# A minibinder at the strand edge of a solute-binding protein

The binder covered a β-strand edge and the adjoining hydrophobic pocket, bordered by helices and charged side chains. This surface belonged to a solute-binding protein family 3/N-terminal domain-containing protein from Rhizobiaceae. All structures and binding outcomes described here were predicted, and none was measured.

Target sequence: MKTLLLTLCLSLAPLSAPLAETLHFVTEEYAPFNYSKDGRITGIAVEQVEAIAKAVGIDYTIEIMPWARAFAMAENQPMNCVFTTGYNRDRADRFAWVNPLLKDEMVLLKRKDGSKGPASTREALAMKVGSQRGDFAVEALEELGFKDIDLATDIDISVRKLLSGRIDLMPTSIKTYENLVNQGQPVEKAMLMAGQIYGLACHKDTPPDLIERLQAALDQLIVSGEQDRIFTAYGLPPNTRTADGGAKK

Starting binder, 88 residues: SKEKKVSKNIIDPNGNKIEVTVVTDDDGNIKLILFIKLPNGQEVLRLISGFDPDDLKTDYLSISFKDMDGDDAEIKIPYSVIVKLINQ

Folding the sequences together gives this model.
Amino acid sequence: MKTLLLTLCLSLAPLSAPLAETLHFVTEEYAPFNYSKDGRITGIAVEQVEAIAKAVGIDYTIEIMPWARAFAMAENQPMNCVFTTGYNRDRADRFAWVNPLLKDEMVLLKRKDGSKGPASTREALAMKVGSQRGDFAVEALEELGFKDIDLATDIDISVRKLLSGRIDLMPTSIKTYENLVNQGQPVEKAMLMAGQIYGLACHKDTPPDLIERLQAALDQLIVSGEQDRIFTAYGLPPNTRTADGGAKK
Amino acid sequence: SKEKKVSKNIIDPNGNKIEVTVVTDDDGNIKLILFIKLPNGQEVLRLISGFDPDDLKTDYLSISFKDMDGDDAEIKIPYSVIVKLINQ
């Protein structure tokens, strides 16, 4: 009696998983734009990044880490994007950009202590200035001629140095200045600097069609007024026309 | 490299007080550093890197921006001022 064992070969058609190119979004702790709260990553820039990724239909992750590491990951690792990243001429060709997540003017802050600010370029350049390692503002300060720039790991450290007198000036955006004042920090605007655009900086080998779709989704956030509504919900002024990284000729 | 810096104070047509500094390096690269006092007393520090005097097509270098209160501001620097500083 020969028992014939019929082996049923199920041909599993490969499940077409959605094409699982995952974008890895990385940034620093920088409230109210990107920050950790109650085990969640949130903020003005986080909301935009999530909205555009969802509109494109791409899988994504978001991670907060030290700025220098986030920047290096996006520059050196495919499918990594660092966000809330200052856009400038030096960086334009180093990344594939999606702009703008925010537009703001840069200011030099001083302590609110009744002292007057500098009255000339020479006086300004003689003051002790501080910023953060790898921050876009460092490049602008160096090109202006500031020397011996005090570099901190993050913005909260620079603010503490400003308040303690270790530095006399620090650059930041007007939106960040307003947040510091809302927190009760005794700072004031000493002088305006150039306008600044902040965006999503993806690894330069990110597929161009993906960058185009992300940009179209951001453009739709802007045109619909949703981007401005996100800023207003955080108690900040909308992304208005604020500027320019350089002179009109 | 050695930089040459030449400065001049002007008042522009809009009443802005501007210290115009031209910085030229040994390679002939030009940048402008502008220390501006607006009529409302606000102060502005602006950099224009990679300035090319041959791109000048009008009587003024005009820069429009928002001030620290979000109000419109414009500075207008006569190109003749910039050219004279470059040639010093």

The binder's fourth strand initially paired with the backbone of target Leu192, while binder Phe35, Phe65 and Met68 packed alongside. Each candidate introduced changes into the running best binder, and these were carried forward only if predicted binding improved.

## The paired strand and its surroundings

The first candidate had phenylalanine in place of Val44, which rested on target Leu192, and valine in place of Arg46, which touched target Ala194 and formed a salt bridge with Asp244. Its predicted affinity came out far behind that of the starting design. No reliable pose emerged, so crowding at Leu192 remained only a possible explanation.

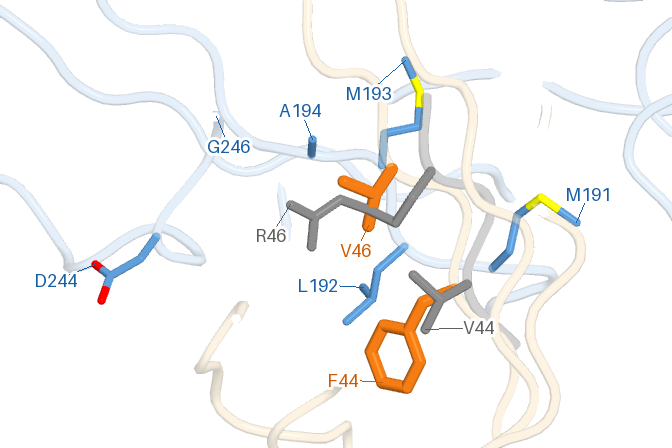
Phenylalanine in place of Val44 and valine in place of Arg46, with old side chains gray, new ones orange, and target residues, including Leu192, Ala194 and Asp244, blue. These views use one predicted model apiece and draw its polar contacts as dashes; only those that persist from model to model count as bonds in the text.

The next carried threonine in place of Ile33, which grazed target Leu144, and histidine in place of Phe51, a loop residue without steady target contact. Its modelled binding was far inferior, and the binder could not be placed with confidence. Both changes reduced hydrophobicity and may have disturbed the binder's own packing.

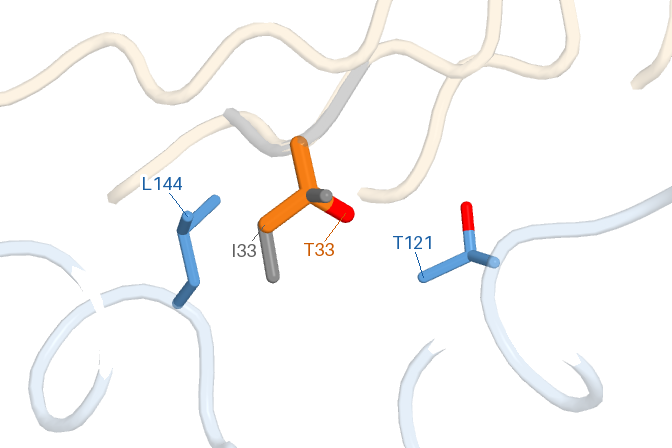
Threonine in place of Ile33, laid onto the earlier pose near target Thr121 and Leu144.

Methionine in place of Ile48 and alanine in place of Gly50 altered positions with no lasting target contact. The pair appeared neutral in the prediction. In a shifted pose, Met48 reached target Gln196, and binder Arg46 traded its salt bridge for a hydrogen bond to the backbone of target Gly195. Gains and losses may have cancelled.

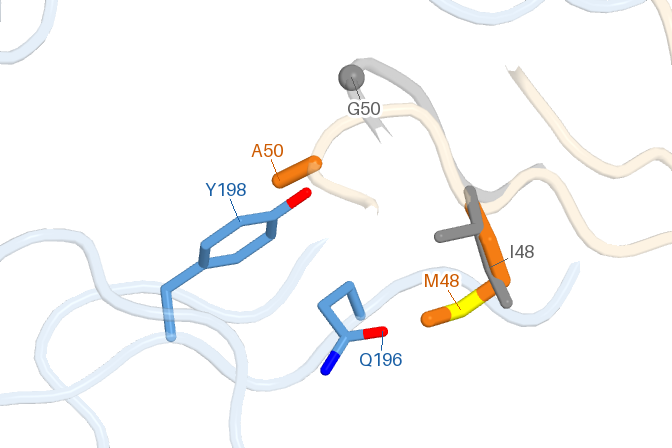
Methionine in place of Ile48 and alanine in place of Gly50 near target Gln196 and Tyr198, with the old binder laid onto the new pose.

Phenylalanine in place of Leu45 came with histidine in place of Asn29 and alanine in place of Pro39. Only Leu45 had steadily engaged the target, packing against Leu144, Phe146 and Met191 and pairing with the Leu192 backbone. Predicted affinity came out ahead, and all three changes entered the running best. Phe45 kept those contacts and added target Leu108, Thr121, Ala124, Leu125 and Met193, while His29 and Ala39 stayed uninvolved. Fuller occupation of the hydrophobic pocket was the likely cause, although that change was not tested alone.

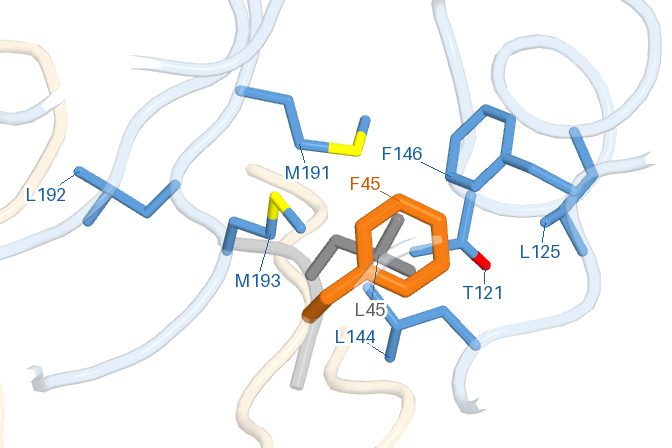
Phenylalanine in place of Leu45 among target Leu125, Leu144, Phe146, Met191 and Met193.

The following candidate had threonine in place of both Glu43 and Val44, and glutamine in place of Leu61. In the running best, Glu43 touched target Ser120 and hydrogen-bonded to the Thr121 backbone, Val44 lay against target Leu192, and Leu61 brushed target Gly245. Computed binding was inferior. Thr43 bonded to the target backbone at Ala190 and Leu192, and Thr44 still met Leu192, but the pose moved and binder Phe35 and Phe45 lost target Leu125 and Leu108, respectively. The new polar contacts perhaps failed to repay that packing.

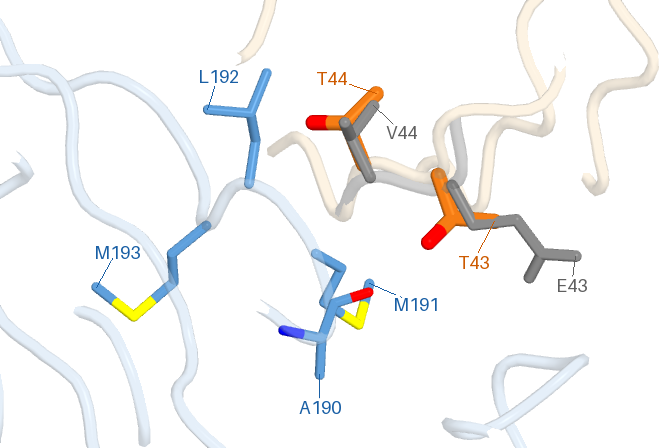
Threonine in place of Glu43 and Val44 beside target Ala190 to Met193, with the old binder laid onto the new pose.

Tyrosine in place of both His29 and Asp55, with glutamine in place of Leu56, affected residues lacking steady target contacts. The changes were predicted to compromise binding. The pose shifted, but the new residues found no regular partners either, leaving the loss unexplained.

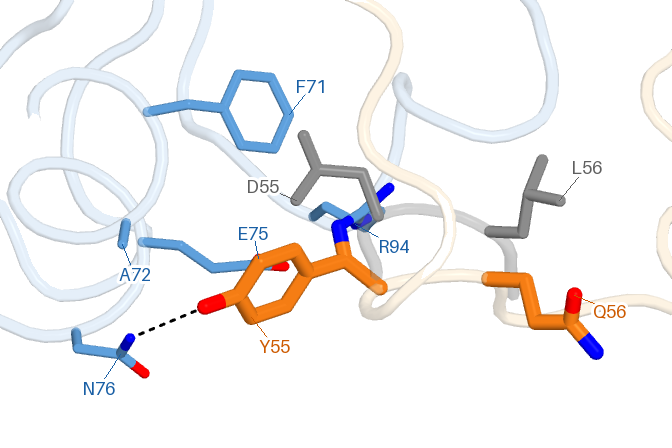
Tyrosine in place of Asp55 and glutamine in place of Leu56 near target Phe71 and Arg94, with the old binder laid onto the new pose.

## The hydrophobic pocket and its acidic rim

Serine in place of the pocket residue Phe45 was combined with arginine in place of Lys31, which formed a salt bridge with target Glu143. Expected affinity fell far behind the running best. In the altered pose, Ser45 maintained backbone pairing but packed only against target Leu144, and Arg31 scarcely reached Glu143. Strand pairing apparently could not compensate for a vacated pocket and a lost salt bridge.

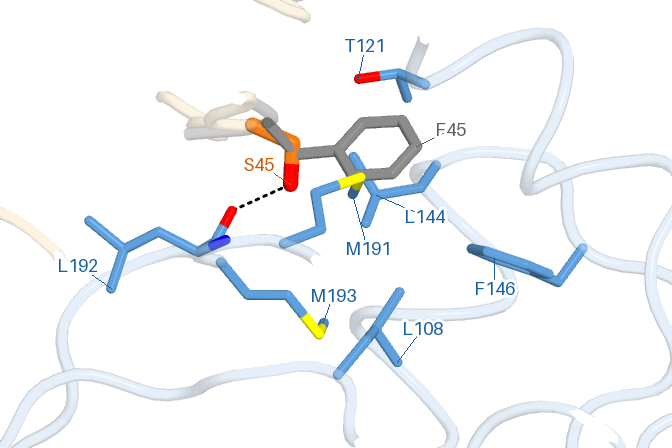
Serine in place of Phe45 among target Leu108, Leu144, Phe146 and Met191.

Glutamate in place of Phe45 came with lysine in place of Glu3, which lay near the like-charged target Glu143, and arginine in place of Ile63, which grazed target Ala243. Modelled binding was far inferior, with no dependable pose. The cost of burying a carboxylate among hydrophobic side chains was a plausible contributor.

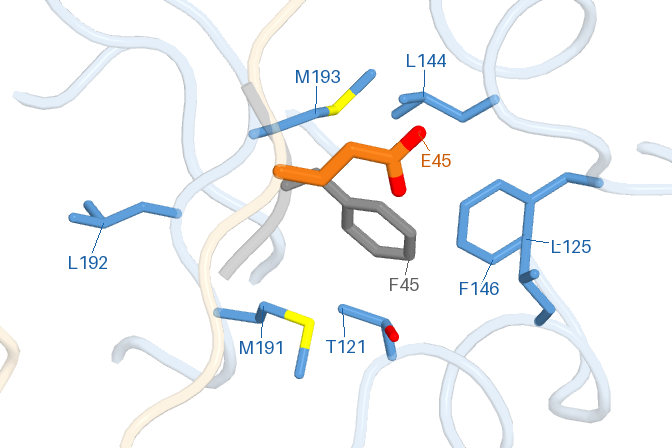
Glutamate in place of Phe45, laid onto the earlier pose among target Leu125, Leu144 and Phe146.

Another candidate had lysine in place of Leu47, glutamate in place of Asp52 and tyrosine in place of Ser64. Leu47 had rested on target Ala140 and Glu143, Ser64 had brushed target Ala243, and Asp52 had no steady partner. The changes were predicted to compromise binding severely, and no trustworthy pose resulted. Despite the nearby acid, position 47 may need nonpolar packing, though the accompanying changes could have contributed.

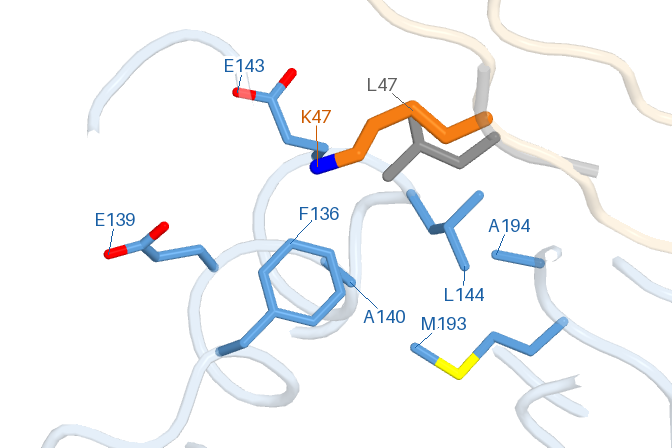
Lysine in place of Leu47, laid onto the earlier pose near target Ala140, Glu143 and Leu144.

Isoleucine in place of Phe45 in the pocket was accompanied by tyrosine in place of the non-contacting Asp52 and leucine in place of the peripheral Ser64. Predicted affinity came out far behind. The binder shifted, Leu64 met target Arg241, and Ile45 packed only against target Thr121, Leu144 and Met191. A short, β-branched side chain probably reached too little of the pocket, suggesting that hydrophobicity alone was insufficient.

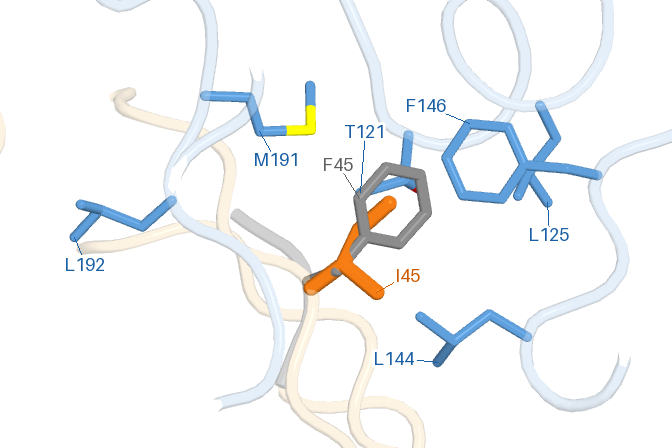
Isoleucine in place of Phe45 near target Thr121, Leu144 and Met191, with the old binder laid onto the new pose.

Valine in place of both Glu3 and Ser49 was joined by isoleucine in place of Leu56. Glu3 had lain near target Glu143, Ser49 had skimmed target Asn88 and Arg89, and Leu56 had no steady contact. Computed binding was inferior to that of the running best. None of the new residues engaged the target consistently, and a shift in pose cost binder Arg46 the salt bridge it then held with target Glu105. Any relief of repulsion at position 3 seemed outweighed, for reasons the contacts did not settle.

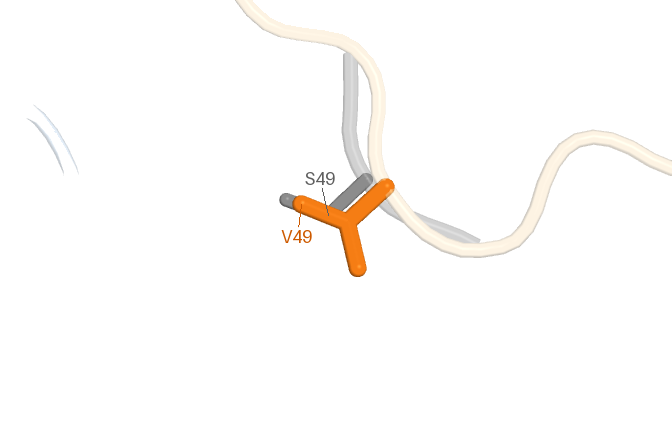
Valine in place of Ser49, with the old binder laid onto the new pose and no target residue near enough to draw.

## The pocket and the neighbouring strand position

Methionine in place of Phe45 was combined with glutamate in place of Arg46 and asparagine in place of His29. Phe45 had filled the pocket, Arg46 had contacted target Glu105 and Ala194, and His29 had no steady partner. The combination appeared neutral for predicted binding. In a shifted pose, Met45 retained most pocket contacts and added a backbone hydrogen bond with target Ala194, while Glu46 bonded to the backbone of target Gly195. Flexible methionine thus seemed a workable substitute for the ring, and the salt bridge dispensable.

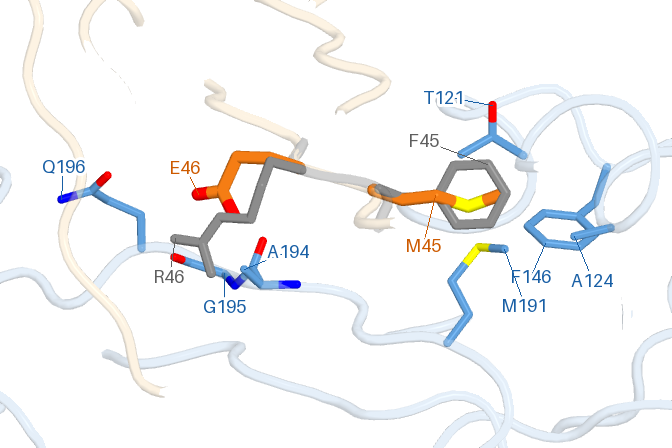
Methionine in place of Phe45 and glutamate in place of Arg46 near target Phe146, Ala194 and Gly195, with the old binder laid onto the new pose.

Tyrosine in place of Phe45 and alanine in place of Arg46 altered the same pocket and salt-bridge positions. Predicted affinity came out far behind the running best, and the pose was uncertain. The tyrosine hydroxyl may have lacked room or a hydrogen-bonding partner in the largely nonpolar pocket.

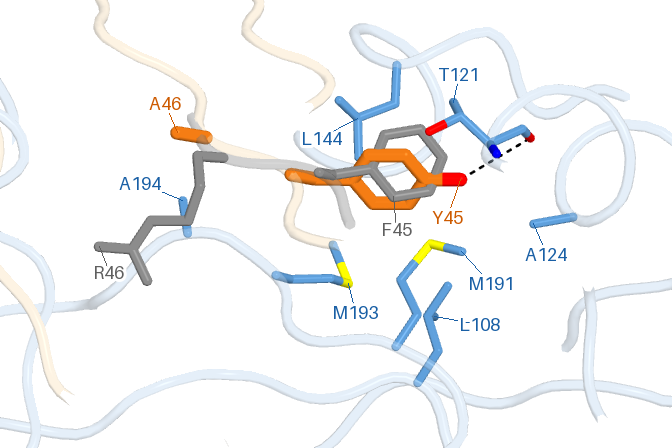
Tyrosine in place of Phe45 and alanine in place of Arg46 near target Leu108, Leu144, Met193 and Ala194.

Methionine in place of the pocket-filling Phe45 was next paired with histidine in place of Phe51, which had no steady target contact. Modelled binding was far inferior. The binder moved, Met45 packed only against target Leu125, Leu144 and Phe146, and binder Lys31 lost its salt bridge. Because both candidates containing His51 fared badly, Phe51 may have supported the binder's fold.

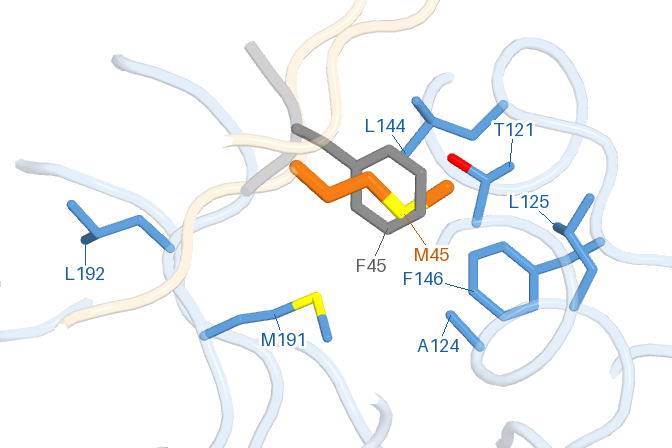
Methionine in place of Phe45 among target Leu125, Leu144 and Phe146.

Glutamate in place of Lys31 and lysine in place of Arg46 altered the salt-bridge partners of target Glu143 and Glu105, respectively. The pair was predicted to compromise binding greatly. In the new pose, Glu31 formed a salt bridge with target Arg89 but lay close to Glu143, while Lys46 only brushed target Ala194 and Gly195. Repulsion at the acidic rim, with the loss of both original bridges, offered a likely explanation.

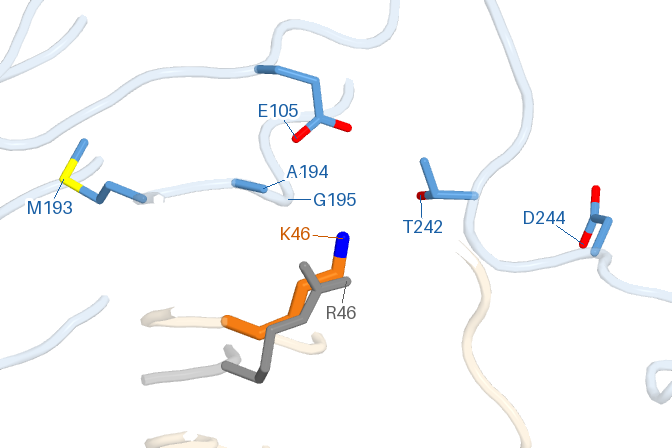
Lysine in place of Arg46 near target Glu105, Ala194 and Gly195.

Methionine in place of Phe45 and alanine in place of Arg46 removed both the ring in the pocket and the partner of target Glu105. Predicted affinity came out ahead, and this candidate became the running best. As the pose adjusted, Met45 packed against target Leu108, Thr121, Leu144, Phe146, Met191 and Met193, and paired with the backbones of Leu192 and Ala194. Binder Ala46 and Phe65 both rested on target Ala194, and binder Phe35 gained target Leu144. A flexible pocket residue beside a small neighbour may have let the strands settle together. The earlier Tyr45 and Ala46 candidate differed only at position 45, which isolated a strong predicted preference for methionine over tyrosine.

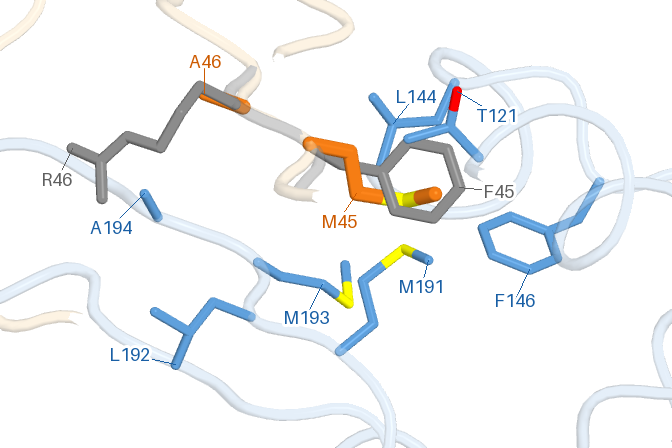
Methionine in place of Phe45 and alanine in place of Arg46 near target Leu144, Leu192 and Ala194, with the old binder laid onto the new pose.

## The periphery of the interface

Tyrosine in place of Ser49, which now grazed target Tyr198, came with threonine in place of Ser62, which hydrogen-bonded to target Asp90. Computed binding was indistinguishable from that of the running best. Tyr49 packed against target Tyr30 and Phe136 and made a backbone hydrogen bond to Tyr198, while Thr62 kept the bond to Asp90. Binder Glu74 lost its packing on target Arg89, but the contacts did not clearly explain why the additions brought no benefit.

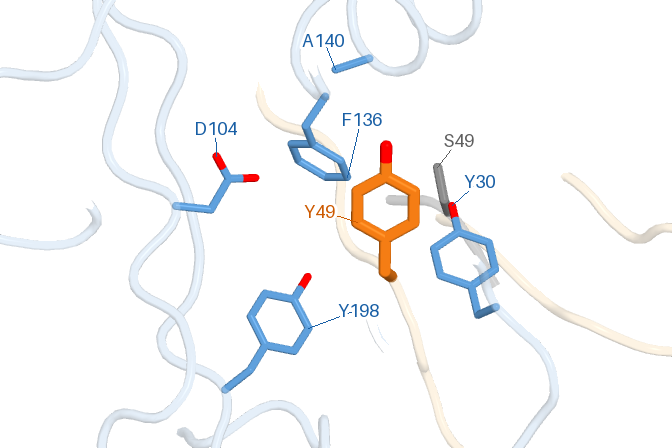
Tyrosine in place of Ser49 near target Tyr30, Phe136 and Tyr198.

## The interface as a whole

The best design overall carried histidine in place of Asn29, alanine in place of Pro39, methionine in place of Leu45 and alanine in place of Arg46. Its predicted binding was far better than that of the starting design, and its interface was modelled with confidence.

Final binder: SKEKKVSKNIIDPNGNKIEVTVVTDDDGHIKLILFIKLANGQEVMALISGFDPDDLKTDYLSISFKDMDGDDAEIKIPYSVIVKLINQ

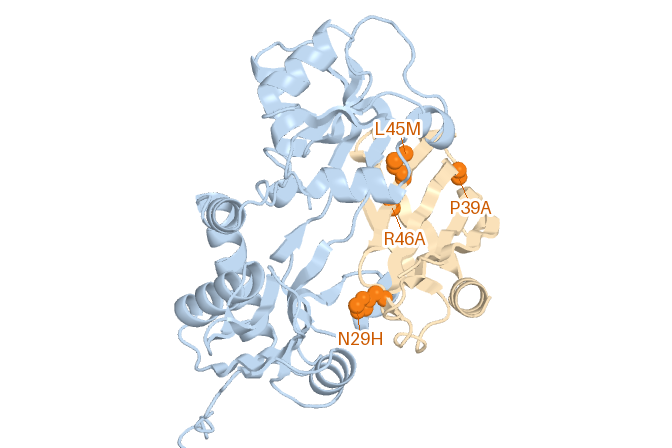
The final complex, with the target pale blue, the binder pale orange and side chains that differ from the start shown as orange spheres.

The predictions favoured a binder strand paired with target Leu192 and Ala194, presenting a long nonpolar side chain to the pocket from position 45. Phenylalanine served well there, and methionine beside a small alanine at position 46 served best, although methionine did not improve every combination. Binder Phe35, Val44, Leu47, Phe65 and Met68 supplied the surrounding hydrophobic packing, and a positive lysine at position 31 complemented target Glu143.

The predictions disfavoured candidates with serine, glutamate, isoleucine or tyrosine at binder position 45, phenylalanine or threonine at 44, lysine at 47, glutamate at 31 or histidine at 51. Most of these preferences were inferred from combined changes and remained tentative. Taken together, they favoured filling the pocket and preserving the packing around the paired strand over adding contacts at the periphery.